User: How can an antibody grip a helical surface where charged side chains sit among greasy methionines and a tryptophan? The target is zinc resistance-associated protein from Pseudomonadota.

Target sequence: MMDDDMMGMMGGMMHGSGPIGMLDLTDDQRAKINKIQDEQRKKNWDAMGKIMDEQSKLRDLYAADKRDPKIIGAVYGTIFNLKRQMIEATIDAQNRMEALLTDQQRQELKQSRRGTGGSRMGPGGARGGMMR

Starting Fv: VH: QVQLQQPGAELVRPGASVKLSCKASGYTFTDYWMNWFKQRPDQGLEWIGRIRPHNGETHYNQKFKDKAILTVDRSSSTAYMQLSSLTSEDSAVYYCTRGPPYGSGGGYFEYWGQGTSVTVSS VL: DVVMTQTPLSLPVSLGDQASISCRSSQTDPRLRQFSVLHWYLQKPGQSPKLLIYKDDERASGVPDRFSGSGSGTDFTLKISRVEAEDLGVYFCSQSSISSVTFGGGTKLEIK

Co-folded model of the target and the binder:
Amino acid sequence: MMDDDMMGMMGGMMHGSGPIGMLDLTDDQRAKINKIQDEQRKKNWDAMGKIMDEQSKLRDLYAADKRDPKIIGAVYGTIFNLKRQMIEATIDAQNRMEALLTDQQRQELKQSRRGTGGSRMGPGGARGGMMR
Amino acid sequence: QVQLQQPGAELVRPGASVKLSCKASGYTFTDYWMNWFKQRPDQGLEWIGRIRPHNGETHYNQKFKDKAILTVDRSSSTAYMQLSSLTSEDSAVYYCTRGPPYGSGGGYFEYWGQGTSVTVSS
Amino acid sequence: DVVMTQTPLSLPVSLGDQASISCRSSQTDPRLRQFSVLHWYLQKPGQSPKLLIYKDDERASGVPDRFSGSGSGTDFTLKISRVEAEDLGVYFCSQSSISSVTFGGGTKLEIK
Repeated sequence: MMDDDMMGMMGGMMHGSGPIGMLDLTDDQRAKINKIQDEQRKKNWDAMGKIMDEQSKLRDLYAADKRDPKIIGAVYGTIFNLKRQMIEATIDAQNRMEALLTDQQRQELKQSRRGTGGSRMGPGGARGGMMR
Repeated sequence: QVQLQQPGAELVRPGASVKLSCKASGYTFTDYWMNWFKQRPDQGLEWIGRIRPHNGETHYNQKFKDKAILTVDRSSSTAYMQLSSLTSEDSAVYYCTRGPPYGSGGGYFEYWGQGTSVTVSS
Repeated sequence: DVVMTQTPLSLPVSLGDQASISCRSSQTDPRLRQFSVLHWYLQKPGQSPKLLIYKDDERASGVPDRFSGSGSGTDFTLKISRVEAEDLGVYFCSQSSISSVTFGGGTKLEIK
């Protein structure tokens, strides 16, 4: 549902077997990266709980005989803001994890992203996967 | 101050149904999810499900979806759980518990009833 | 599907000792794991469970600071820095996610 896009994006960024998880990390790097991931996981849990409660309010509001556009719009606004905050926090967490890497590890991560994105064909023939 | 009152024991026959009650006081009943748990010594605590008293919305553990039905009576601030087709595996202590307020992550439980011991006697 | 495995099953201690209880999640879906948190409860004989730690490491109201929670990935730990008689009982970990709540089998903290 509305959660699938967020779960997919955030799961890919936070999953230990993702691109960062495939790097040869030291024990110290792994511990620090795990700490960042665990902090973000708790924030995700709080935010998703709030989103689910707002979605429950929408079900009630849509079931009313008269639907108030301003109240319904405000609930949607709250949901959108929570999702925005989750995206921002996820990008920040990814940046902080990548800052713990060596230059060589960052290059390996960058090559992994380019190889995956740059070698895949897409619309327009020049897309090679991910566009910069 | 926050209290969840449950009957102490229920004795029931195999194949029957039982309806367990949980009377809430000391807080606004409609502001919190009400959760239910099963506890047997050899299996620990199992989450059965939760109900939103405001509108009756329920979420069930898939294991209990055909076993338990959660309802509320808002006028008496009472939550109910009906267990059906009882077998000896349903003999357990059943707890109601209040979750955190709406708008939090949910899933942790600060206030518990005393538990109802259900015995299914053959 | 999720199994929470606690170790040890029994932990004999002397009063004043430090105690450490472990909890491991079998969560296999990384999309669900990123929205999961861990809680800790103490159940004394004849009583309902009592919340100690929620959201991995936050102490519930009235819980002394000798209790601390930690964890990373699928491995979580409850530590008691100096065991007192009132701390004896069965400790449960609990993983909550968007769709479910799963309890571990318990660890009994008891006097040697």

Reply: It has to cover the greasy patches while giving nearby charges suitable partners. All structures and outcomes here are computed, with no lab measurement behind them. Numbering is sequential along each chain; binder residues are marked VH or VL, and the rest are the target's.

User: VL Q34 in CDR-L1 makes a backbone hydrogen bond to N44. Is VL Q34L predicted to compromise binding?

Reply: Yes, it compromises it. Leucine rests on M14, but the N44 bond disappears. Since that bond uses the backbone, the effect may come through loop shape.

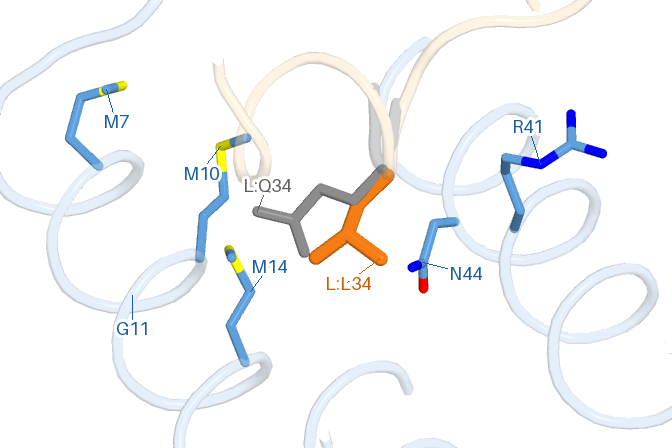
VL Q34L near M14 and N44, with the old side chain gray, the new one orange and target residues blue. Dashes in these pictures mark polar contacts in a single prediction; only those that persist from model to model count as bonds in the text.

User: VL D57 in CDR-L2 forms a salt bridge with K42. Up, down or flat: how does VL D57S affect predicted binding?

Reply: Flat. Serine only grazes K42, so the bridge seems dispensable. The starting design remains the running best.

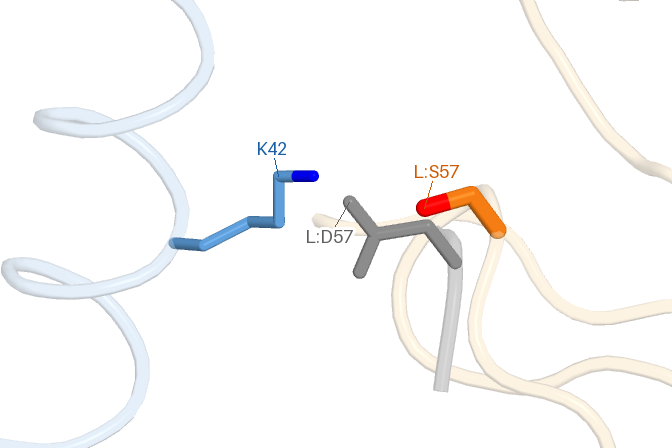
VL D57S beside K42.

User: VH N55 hydrogen-bonds to D60, VH S104 brushes K50 and D53, and VL V37 lies against K42 and W45. Do VH N55L, VH S104Q and VL V37Y make the modelled binder stickier?

Reply: No, far less sticky, with no reliable placement on the target. Tyrosine may crowd the valine's space and leucine cannot hydrogen-bond to D60, but their effects are inseparable here.

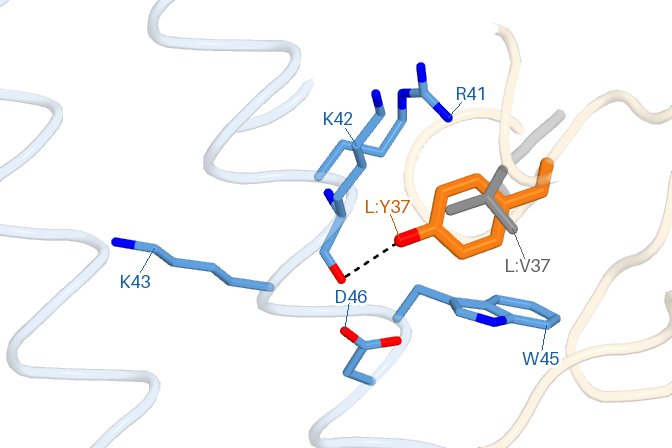
VL V37Y among R41, K42, W45 and D46.

User: In CDR-H3, VH Y102 touches D53 and VH G106 skims W45; in CDR-L3, VL I98 contacts M48 and M52. Is combining VH Y102F, VH G106P and VL I98F a predicted downgrade?

Reply: No, an upgrade, and the new running best. VH F102 spreads across D53, S56 and K57, VH P106 covers W45, D46 and G49, and VL F98 keeps both methionines. Broader packing probably helps, though the credit can't be divided.

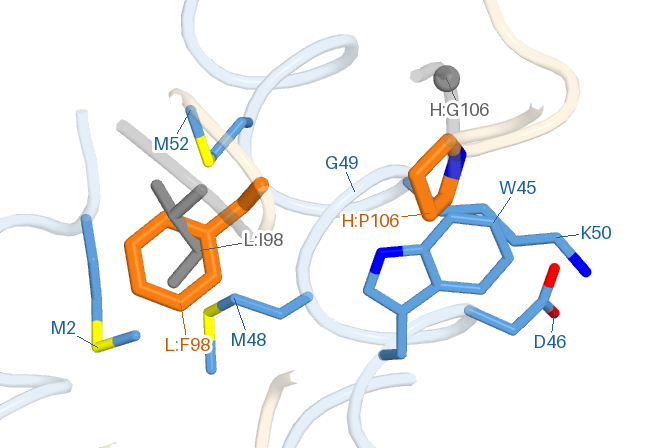
VL I98F and VH G106P around W45, G49, M48 and M52.

User: VL S96 in CDR-L3 now touches W45 and bonds to it through the backbone. Good or bad for predicted binding: VL S96Y?

Reply: Bad. Tyrosine keeps both interactions, so the contacts don't explain the drop. Its ring may be too bulky here.

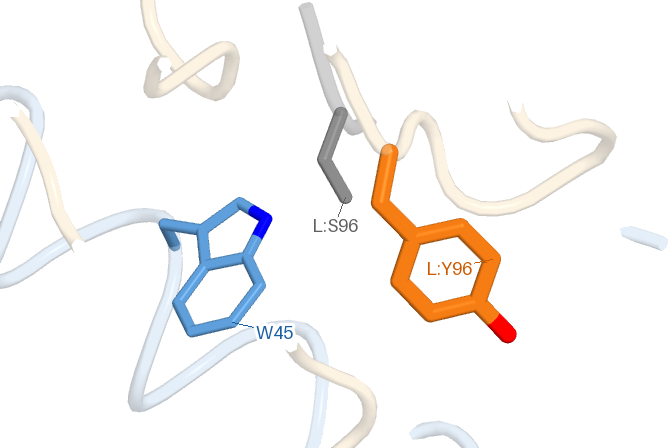
VL S96Y beside W45.

User: Does VL S96T, at that same W45 contact, reduce predicted binding?

Reply: No, it increases it, and this mutant becomes the running best. Threonine hydrogen-bonds to W45, while VL P30 reaches M14 and VL F35 reaches M13. Keeping a small hydroxyl side chain and adding a methyl may settle the local fit.

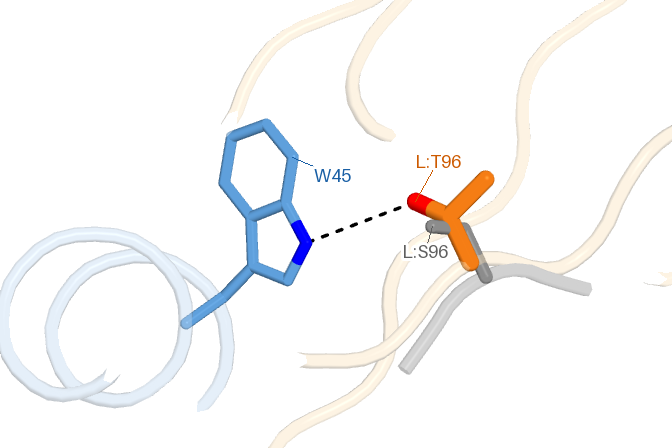
VL S96T beside W45.

User: VH P106 covers W45, D46 and G49, VH G107 grazes W45, and VL Q34 meets M14 and N44. Are VH P106E, VH G107T and VL Q34P expected to compromise binding?

Reply: Yes, severely; no dependable complex emerges. Glutamate could repel D46 and proline could distort CDR-L1, but neither is isolated.

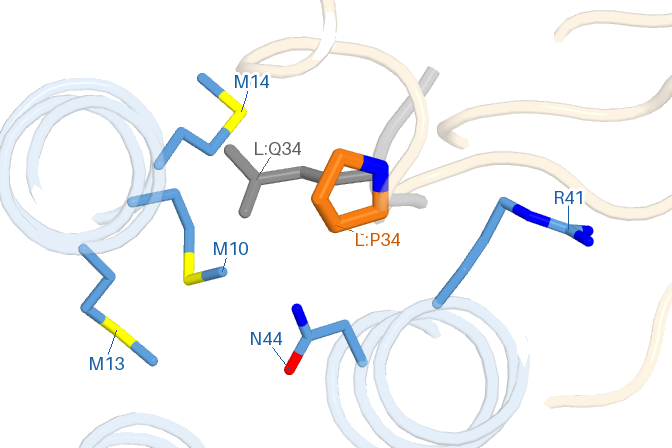
VL Q34P near M14, R41 and N44.

User: In this running best, VL Q34 both lies on M14 and bonds to N44. Up, down or flat for predicted binding with VL Q34L?

Reply: Down. Both contacts survive this time, so losing the N44 bond cannot be the general explanation. Glutamine fares better in both backgrounds, perhaps because its polar tip suits this spot.

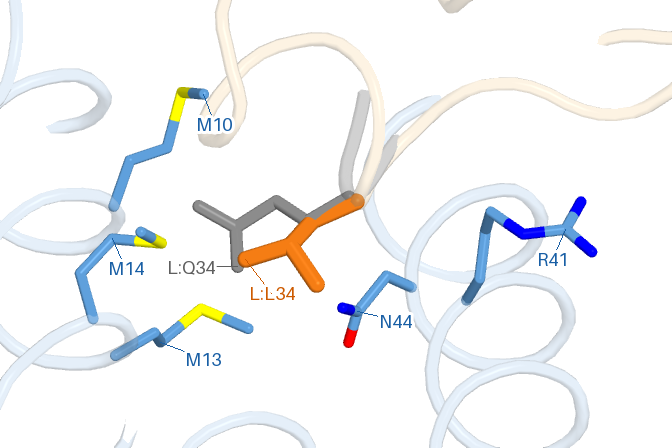
VL Q34L near M10, M14 and N44.

User: VL K55 contacts K42 and W45. VL D56 pairs with R41 and touches K42, close to the like-charged D38, while VL T96 bonds to W45. Do VL K55L, VL D56W and VL T96L make the modelled binder stickier?

Reply: No, much less sticky. The leucines lie on K42 and W45 respectively, and tryptophan covers D38, R41 and K42. Greasy contact probably substitutes poorly for the lost salt bridge and hydrogen bonds.

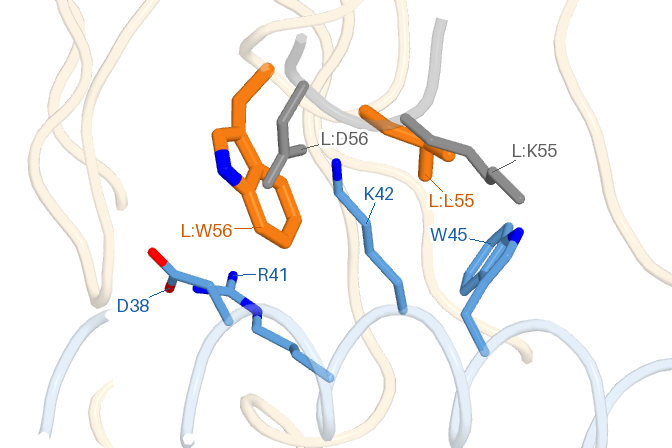
VL D56W and VL K55L facing D38, R41, K42 and W45.

User: VH G105 makes a backbone bond to D53, VH G107 skims W45, and VL D56 pairs with R41. Is the mutant with VH G105L, VH G107N and VL D56E a predicted downgrade?

Reply: Yes, a large one. Glutamate keeps the R41 bridge and asparagine still skims W45, but leucine finds no lasting contact. Replacing the glycines may disturb the CDR-H3 turn, though VL E56 could contribute.

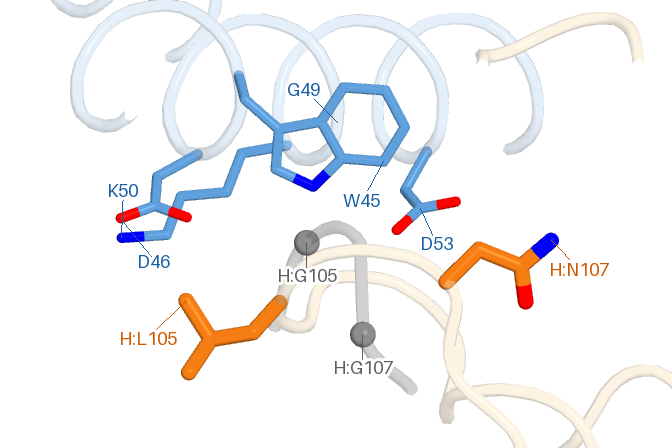
VH G105L and VH G107N near W45, G49 and D53.

User: VH N55 bonds to D60, VL R31 rests on M14, and the VL S36 backbone bonds to R41. Good or bad for predicted binding: VH N55H, VL R31I and VL S36W?

Reply: Neither, so the running best stays. Histidine touches D60 without the bond, isoleucine contacts M2 and M7, and tryptophan keeps the R41 bond while leaning on that residue. Gains and losses may cancel.

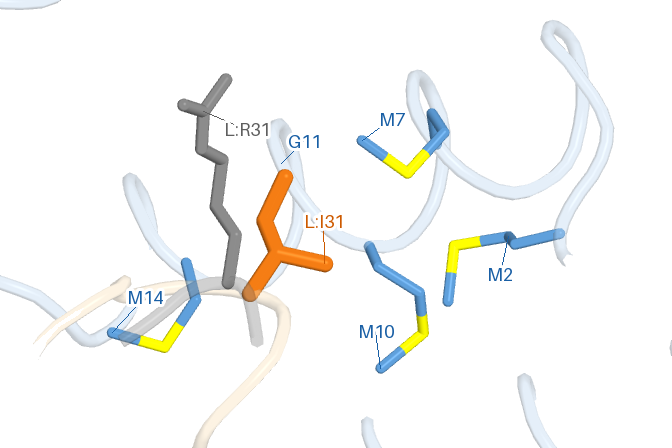
VL R31I among M2, M7, M10 and M14.

User: VH G107 has only a glancing contact with W45. Does VH G107T alone reduce predicted binding?

Reply: Yes, it reduces it. Threonine also just grazes W45. VH W33 gains a bond to D53, while VL K55 trades its K42 bond for a D46 salt bridge. These shifts offer no clear cause; a branched residue might strain the loop beside VH P106.

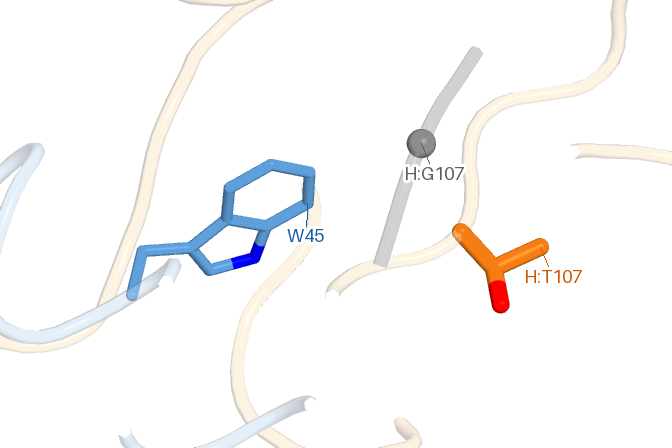
VH G107T beside W45.

User: VL F98 contacts M2, M48 and M52. Is VL F98L expected to compromise binding?

Reply: Yes. Leucine keeps M48 and M52 but loses M2, and VL F35 leaves M10 and M13. A broad aromatic face probably suits these flexible, sulfur-containing side chains better.

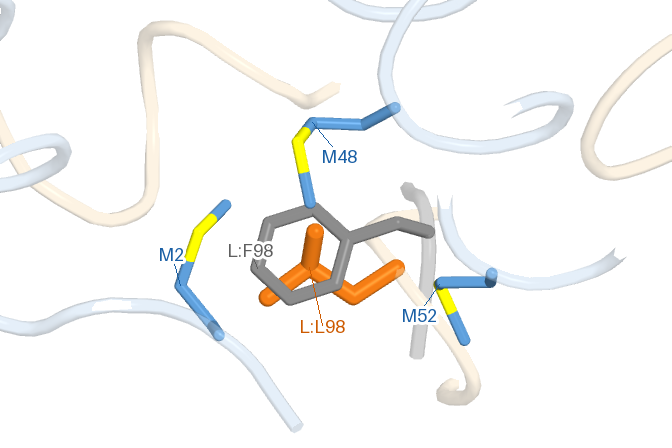
VL F98L among M2, M48 and M52.

User: VH G105 bonds to D53, VL D56 pairs with R41, and VL F98 sits among the methionines. Up, down or flat for predicted binding with VH G105S, VL D56E and VL F98Q?

Reply: Far down. Serine bonds to D46 instead of D53, glutamate bridges R41 and K42, and glutamine keeps M48 and M52 but loses M2. Given the leucine result, removing the ring plausibly accounts for part of the loss.

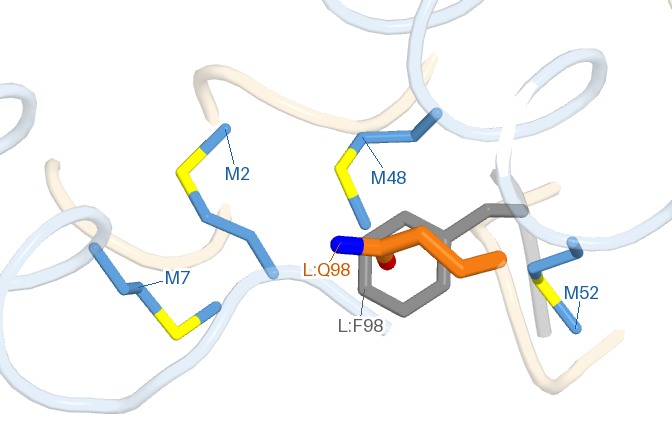
VL F98Q near M2, M48 and M52.

User: VL F35 nestles against M10, M13, N44 and M48, VL D56 pairs with R41, and VH G107 brushes W45. Do VH G107T, VL F35L and VL D56L make the modelled binder stickier?

Reply: No, far less sticky, and its position on the target is uncertain. Removing both a ring and a charge may weaken two anchors at once.

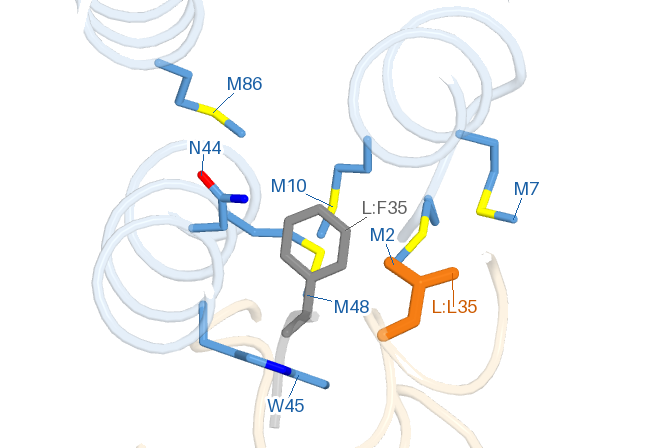
VL F35L amid M10, N44, M48 and M86.

User: VH P106 covers W45, D46 and G49, VH G107 skims W45, and VL D57 pairs with K42. Are VH P106A, VH G107T and VL D57E together a predicted downgrade?

Reply: No, an upgrade, and the new running best. Alanine keeps W45, threonine grazes it, and glutamate retains the K42 bridge. VH W33 bonds to D53, while VH N55 and VH E57 add packing on D60 and R59. Since VH G107T alone fares worse, context matters: replacing proline may let the loop accommodate threonine, or the longer glutamate may help.

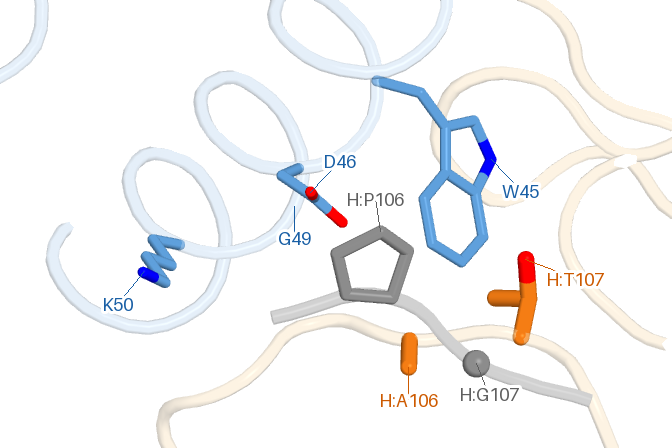
VH P106A and VH G107T near W45, D46 and G49.

User: Which design comes out best, and what does this target want?

Reply: That mutant is best, with predicted binding far above the start. It carries VH Y102F, G106A and G107T, plus VL D57E, S96T and I98F.

Final Fv: VH: QVQLQQPGAELVRPGASVKLSCKASGYTFTDYWMNWFKQRPDQGLEWIGRIRPHNGETHYNQKFKDKAILTVDRSSSTAYMQLSSLTSEDSAVYYCTRGPPFGSGATYFEYWGQGTSVTVSS VL: DVVMTQTPLSLPVSLGDQASISCRSSQTDPRLRQFSVLHWYLQKPGQSPKLLIYKDEERASGVPDRFSGSGSGTDFTLKISRVEAEDLGVYFCSQTSFSSVTFGGGTKLEIK

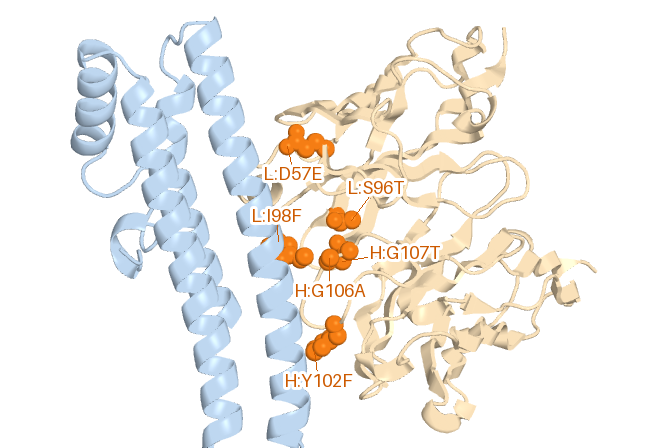
The final complex, with the target pale blue, the binder pale orange and side chains that differ from the start as orange spheres.

The predictions favor a packed center flanked by complementary charges. Around W45, they prefer threonine at VL 96 and a compact residue at VH 106. The methionine patch suits phenylalanine at VL 98 and probably VL 35, with glutamine kept at VL 34.

On one flank, VH R52 and VH E57 pair with D60 and R59, VH F102 lies along the helix, and the VH G103 and VH G105 backbones bond to D53. On the other, VL K55 and VL D56 pair with D46 and R41; the VL 57 bridge to K42 looks optional.

The predictions disfavor tyrosine at VL 96 and leucine at VL 34 or VL 98. Replacing VH G105 or making CDR-L2 greasy also looks risky, though that evidence comes only from combined substitutions, and threonine at VH 107 appears to depend on what accompanies it.